# A minibinder against a DUF6673 domain-containing protein

## The starting design

The design began as a 63-residue helical minibinder, set against a DUF6673 domain-containing protein from Oscillospiraceae.

Starting binder: MTREEAKRAYREFRDEYSQLPNPNNLFLEEAFRKFERAIEKGESVEELEWLLLQIKALFPLAQ

Target: MSLYKFGNFEIEFDPTDVAFVEKYEFAVTKYQERITTVSKEGKASEVMMRICDIFYDVFDSLFGKGTSKKMFGKTNSVDLCAKALKQLANGMNDYSKTLELLPKGTVGSSAKGKK

Modelled complex:
Amino acid sequence: MSLYKFGNFEIEFDPTDVAFVEKYEFAVTKYQERITTVSKEGKASEVMMRICDIFYDVFDSLFGKGTSKKMFGKTNSVDLCAKALKQLANGMNDYSKTLELLPKGTVGSSAKGKK
Amino acid sequence: MTREEAKRAYREFRDEYSQLPNPNNLFLEEAFRKFERAIEKGESVEELEWLLLQIKALFPLAQ
Repeated sequence: MSLYKFGNFEIEFDPTDVAFVEKYEFAVTKYQERITTVSKEGKASEVMMRICDIFYDVFDSLFGKGTSKKMFGKTNSVDLCAKALKQLANGMNDYSKTLELLPKGTVGSSAKGKK
Repeated sequence: MTREEAKRAYREFRDEYSQLPNPNNLFLEEAFRKFERAIEKGESVEELEWLLLQIKALFPLAQ
């Protein structure tokens, strides 16, 4: 189990749980697709809000409805959202580092340092 | 923001990306190409700012 922490928000997750990893992979792929197709129409504030909403959907899909509200409260900041997502991605990347701590021959070379 | 400030911000993203251990994010690389094409075509600073916003949003997943 690993701990995700952002401000006062905390939640445990398992980066070795296949079901969770699959949700994460789907969520980040969908996120990237939505960002590249987001509409630039309207005021800058409206565009920034659309981007924040795309971030919120990542966290809500992974950790449950209402998660982004607990994380960000009333604040709609692209910078804060980006920091939160980078922090999550760093935690997920530690999976391969966890495998490097296992004794040689337990995991096999096919799992070493791969996606 | 000025055109020079936009180019500087872009260069900073490119420099950071090039220093990553395995820089192979296809979405971010397409966003970089769009920015470079926008510079080449002489697009407005407003367009450059839009493209930088997308780069900023994609950058957390660069690794």

The binder's third helix lay across a largely hydrophobic surface. Its W50 met target V38, K40 and V47, while A57 and L58 sat against target I35. In the following loop, binder P60 and L61 covered target V28, Y31, A82 and L85. Binder N25 and F27 faced the polar edge at target Q32 and E33, and binder E47 and K56 formed salt bridges with target K40 and D79, respectively.

All structures and outcomes here were computed, with effects judged by comparing predicted interfaces, and none was measured. Substitutions always refer to the binder.

## The polar edge and the C-terminal loop

In the F27S, K56M, Q63N candidate, predicted recognition of the target was about the same, so the starting design was kept. S27 only grazed target Q32 and T36, and M56 traded the salt bridge for nonpolar contact with target V78 and D79. Position 63 remained peripheral. That salt bridge appeared dispensable, although opposing effects may have cancelled.

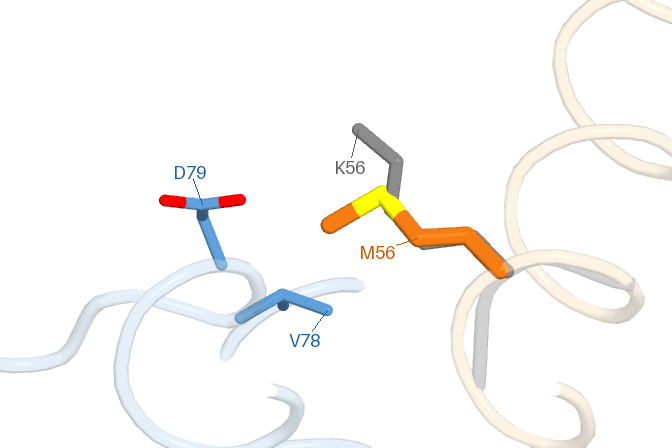
K56M beside target V78 and D79, with the old side chain gray, the new one orange and target residues blue. Only one of the repeated predictions is pictured each time, with dashes for its possible hydrogen bonds; the text counts only contacts that most of the models share.

Grafting F27Y, L51H and L61F onto the starting design improved its predicted grip, and all three were carried forward. Y27 kept the ring against target Q32 and E33 and added a hydrogen bond to E33. F61 retained the leucine's partners and also reached target A89, plausibly filling that hydrophobic patch better. H51 had no lasting contact, making the aromatics the likelier contributors.

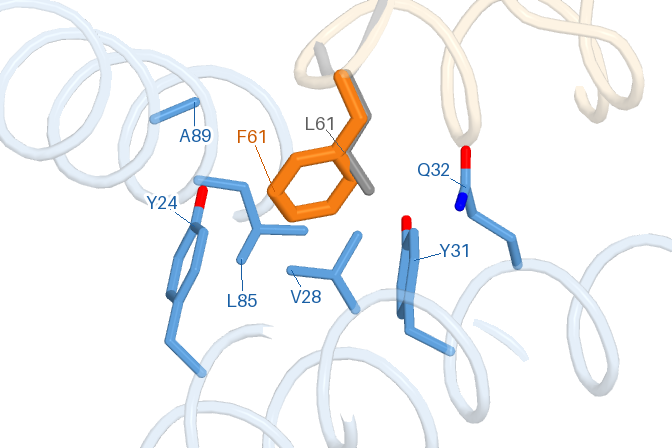
L61F among target Y24, V28, Y31, Q32, L85 and A89.

After A57L, L58M and F61Y, the binder showed a large predicted loss in affinity relative to the best design so far. No reliable binding mode emerged. These positions had together covered target Y31, Q32 and I35, and crowding or a buried tyrosine hydroxyl may have interfered, but the cause could not be isolated.

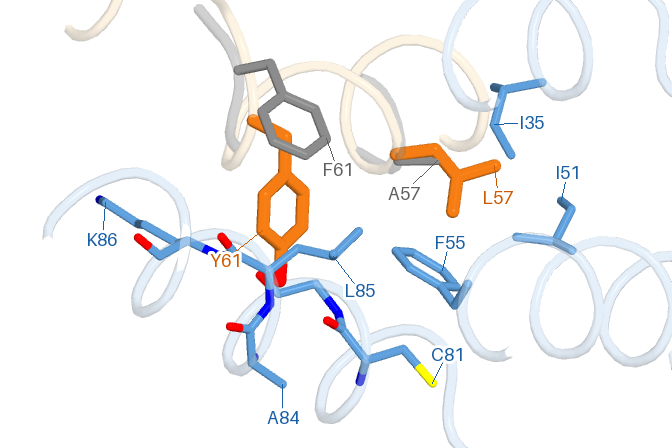
F61Y and A57L laid onto the earlier design's pose, near target I35, F55, A82 and L85.

## The surface from target T36 to V47

In the E30K, A31V, W50L candidate, the modelled hold on the target was stronger, and this became the best design so far. K30 and, faintly, V31 reached target T36 from previously unengaged positions. L50 lay against target K40, A44 and V47, leaving V38 to binder Q54, which also gained hydrogen bonds to target K40 and the T36 backbone. Removing the bulky tryptophan may have let the helix settle, even though binder E47 lost its salt bridge.

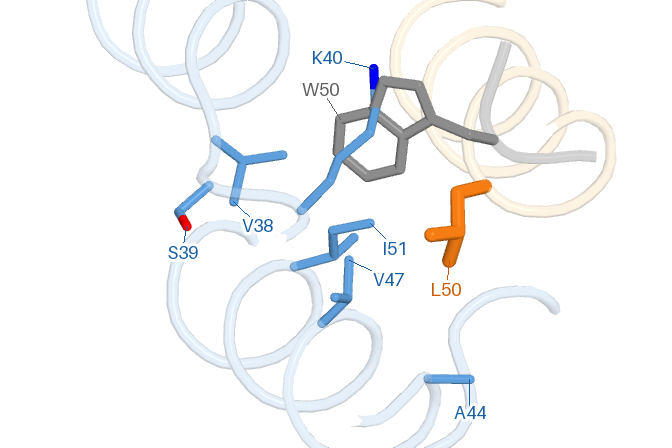
W50L beside target V38, K40, A44 and V47.

With K34R, L50M and L58A in place, the target was predicted to be engaged worse than by the best design so far. R34 bonded to the target T36 backbone but still put a positive charge near target K40, with which M50 lost contact. A58 scarcely reached target Q32 and I35, probably leaving a gap where leucine had fitted.

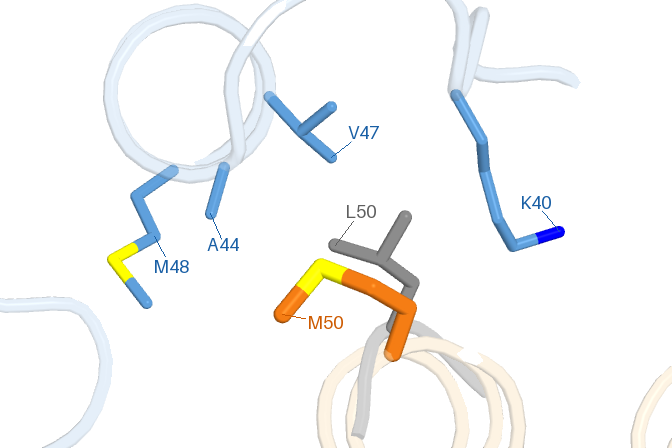
L50M beside target K40, A44, V47 and M48.

## Across the binding face

N25H, Y27L and F61R rendered the binder far less potent in the prediction, and its pose shifted. H25 lost the hydrogen bond to target Q32, while L27 stayed on the polar edge. R61 left the hydrophobic patch and only brushed target K83 and K86, consistent with the cost of burying a charge.

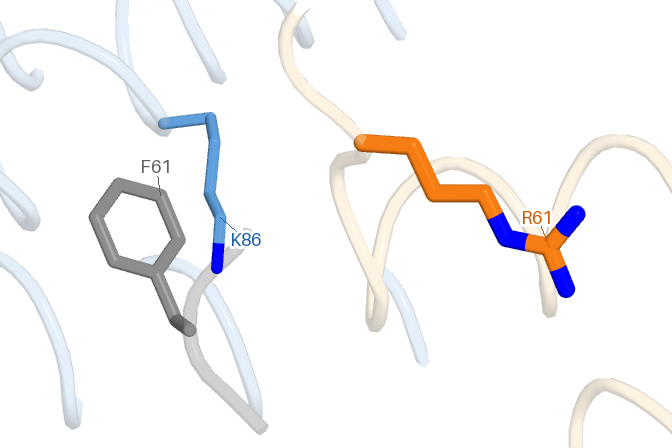
F61R near target K86, with the old binder laid onto the new pose.

In the N25Q, L50I, Q63M candidate, predicted recognition was far poorer, with no dependable placement of the binder. The longer glutamine may have misplaced the amide that bonded to target Q32, or isoleucine's branch near the backbone may have fitted badly beside target V47. Position 63 had no stable contact to lose.

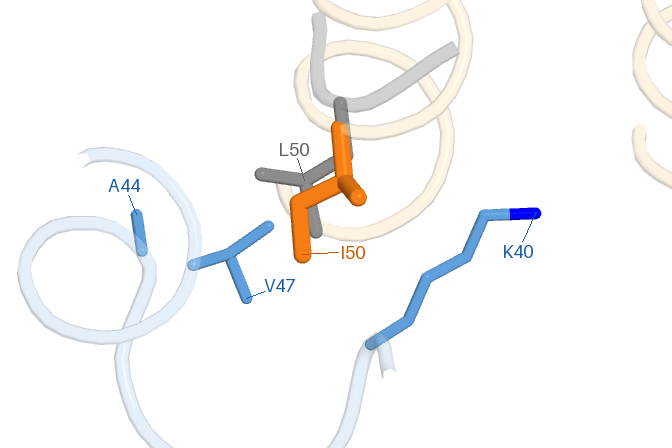
L50I beside target K40, A44 and V47.

Grafting Y27L, L53V and A57G onto the best design so far greatly loosened its predicted grip. The complex could not be modelled with confidence. These substitutions trimmed side chains facing target Q32, V78 and I35, respectively, and glycine and valine may also have destabilized the third helix.

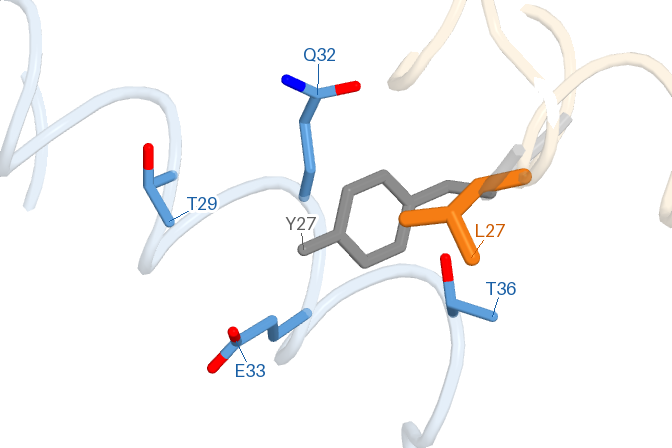
Y27L beside target T29, Q32, E33 and T36.

After L50F, K56Y and F61Y, computed affinity fell far below that of the best design so far. The binder adopted a different pose, with F50 near target A82 and K86, Y56 against target I35 and V38, and Y61 at target K40. The new contacts probably reflected a failure to accommodate these rings in the original arrangement.

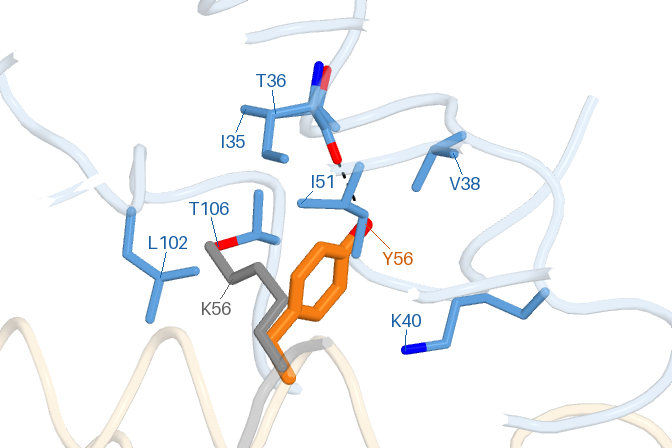
K56Y among target I35, V38, K40 and I51, with the old binder laid onto the new pose.

In the Y27N, L50Q, K56R candidate, the predicted hold was much weaker. N27 bonded to target T36 but left E33, and Q50 placed a polar amide against target V47 while losing A44. R56 preserved the salt bridge to target D79, so the loss of ring and hydrophobic surface was the likelier cause.

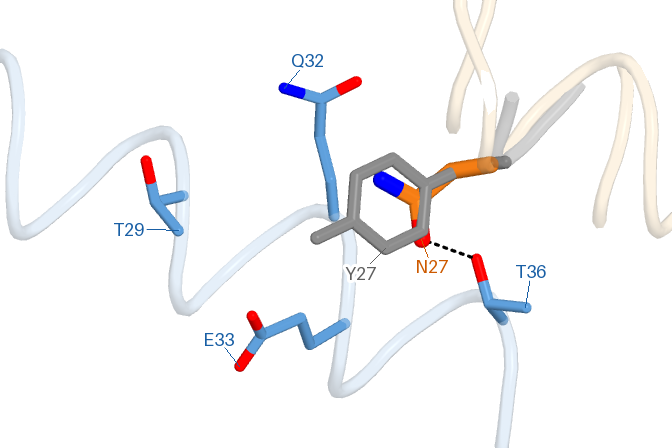
Y27N beside target T29, Q32, E33 and T36.

With P60I in place, the target was modelled as engaged about as well as by the best design so far, and proline was retained. Isoleucine kept the contacts with target A82, L85 and K86 and added F55. The extra burial may have been offset by losing proline's rigidity.

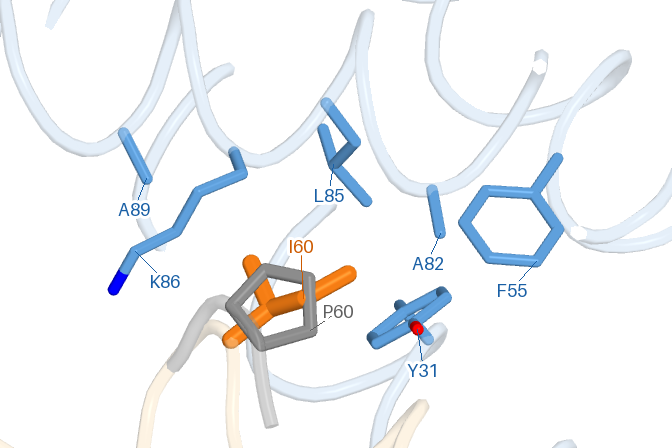
P60I among target F55, A82, L85 and K86.

Y27R, L50H and L53Y rendered the binder much less potent by prediction. R27 formed a salt bridge with target E33, and H50 bonded to the target V38 backbone but left A44 and V47. Y53 moved from target V78 to M48 and I51, while binder Q54 lost target K40. The new polar bonds apparently could not replace the earlier fit.

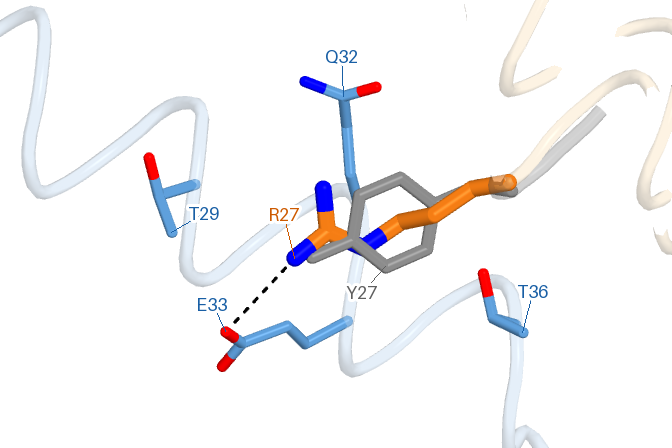
Y27R beside target T29, Q32, E33 and T36.

In the A9V candidate, predicted recognition was intact but no better, and the substitution was dropped. Neither side chain, on the first helix, made a lasting contact with the target.

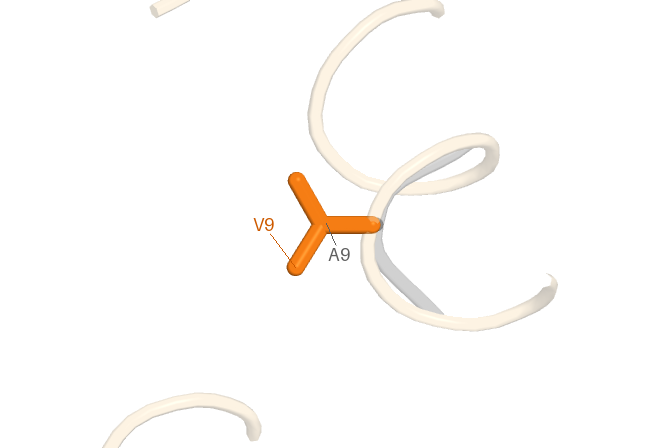
A9V, with no target residue close enough to be drawn.

## Around target Q32, I35 and F55

Grafting Y27W, K56W and P60I onto the best design so far loosened its predicted grip. W27 bonded to target Q32 while binder N25 lost its own bond there. W56 gave up the salt bridge to lie against target V78 and A82, and I60 again reached target F55. Since P60I alone had been neutral, one or both tryptophans were probably responsible.

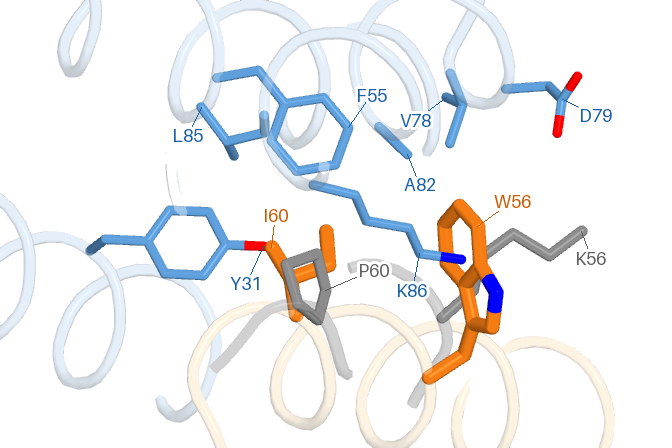
P60I and K56W near target F55, V78, D79, A82 and L85.

After V31M, L58A and F61W, the binder showed a large loss in modelled affinity. M31 reached target I35 and T36, but A58 again fell short of target Q32 and I35. W61 extended to target F55 and V58 while leaving A89, and binder A57 lost its backbone bond to target Y31. The larger ring may have disturbed the end of the helix.

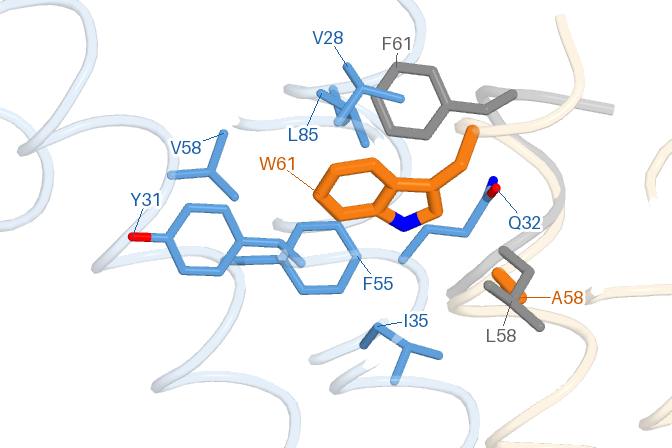
F61W and L58A among target V28, Y31, Q32, I35, F55 and L85.

In the Y27L candidate, the predicted hold was weaker. Leucine touched target Q32 and E33 just as tyrosine had, so the contacts alone did not explain the loss. A flat ring with a hydroxyl presumably suited these polar side chains better.

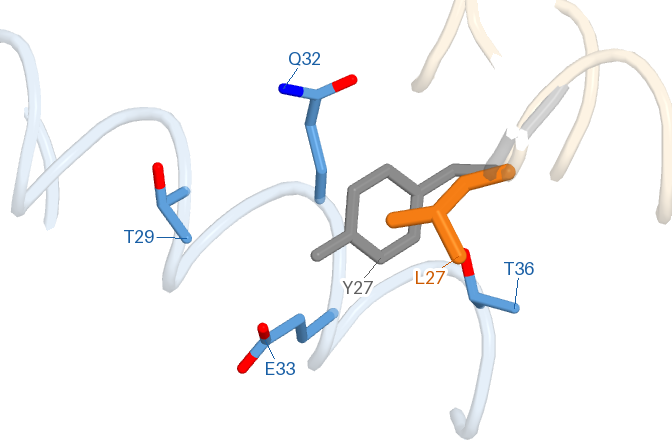
Y27L beside target T29, Q32, E33 and T36.

With A57L in place, the target was predicted to be engaged better than by the best design so far, and leucine was carried forward. It kept the backbone bond to target Y31 and the contact with I35, and extended to target F55 and V78, apparently filling space that alanine had left. Binder L50, L53 and Q54 each gave up a contact. The earlier loss with A57L, L58M and F61Y therefore probably arose from the other substitutions or the combination.

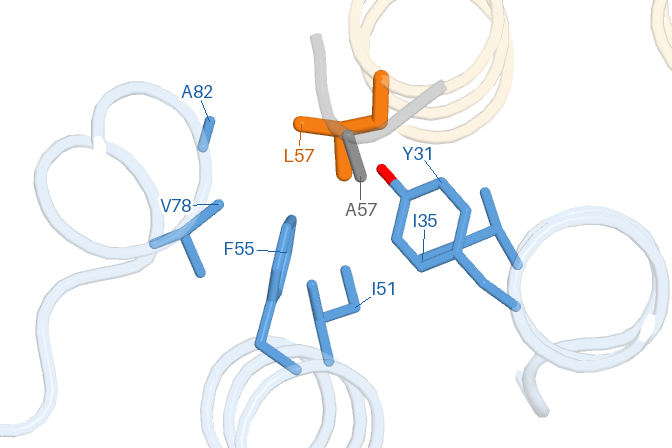
A57L among target Y31, I35, I51, F55, V78 and A82.

## The rim at target K40

E47W rendered the binder far less potent in the prediction, leaving no credible bound arrangement. Glutamate had rested against target K40 and paired with its charge. An earlier candidate had improved while losing that bridge, so tryptophan's bulk may have mattered as well.

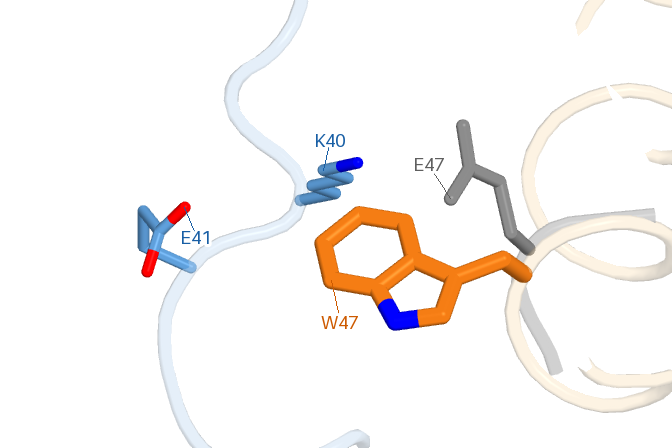
E47W laid onto the earlier design's pose, beside target K40 and E41.

## What the target favors

The best design overall carried F27Y, E30K, A31V, W50L, L51H, A57L and L61F. It had a confidently modelled interface and was predicted to bind far better than the starting design.

Final binder: MTREEAKRAYREFRDEYSQLPNPNNLYLEKVFRKFERAIEKGESVEELELHLLQIKLLFPFAQ

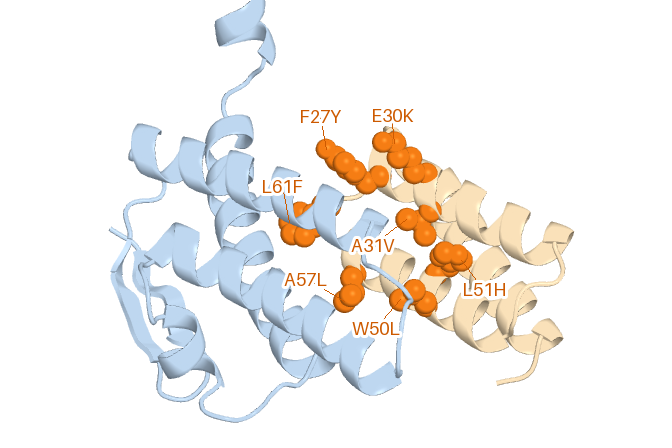
The final complex, with the target pale blue, the binder pale orange and the side chains that differ from the start as orange spheres.

The predictions favored a hydrophobic core of binder L57, L58 and F61, covering target V28, Y31, I35, F55, V78, L85 and A89. Around it, they favored tyrosine at binder position 27 against target Q32 and E33, and glutamate at 47 beside target K40. Binder N25 supplied a hydrogen bond to target Q32, and Q54 and K34 bonded to the target backbone around T36. Leucine fared best at binder position 50, although it was never changed alone.

Taken singly, leucine at 27 and tryptophan at 47 were disfavored. Candidates with alanine at 58, with tyrosine, tryptophan or arginine at 61, or with polar residues at 50 also fared badly, always alongside other changes. Overall, the predictions favored filling the hydrophobic center with closely fitting side chains and avoiding extra bulk at the charged rim.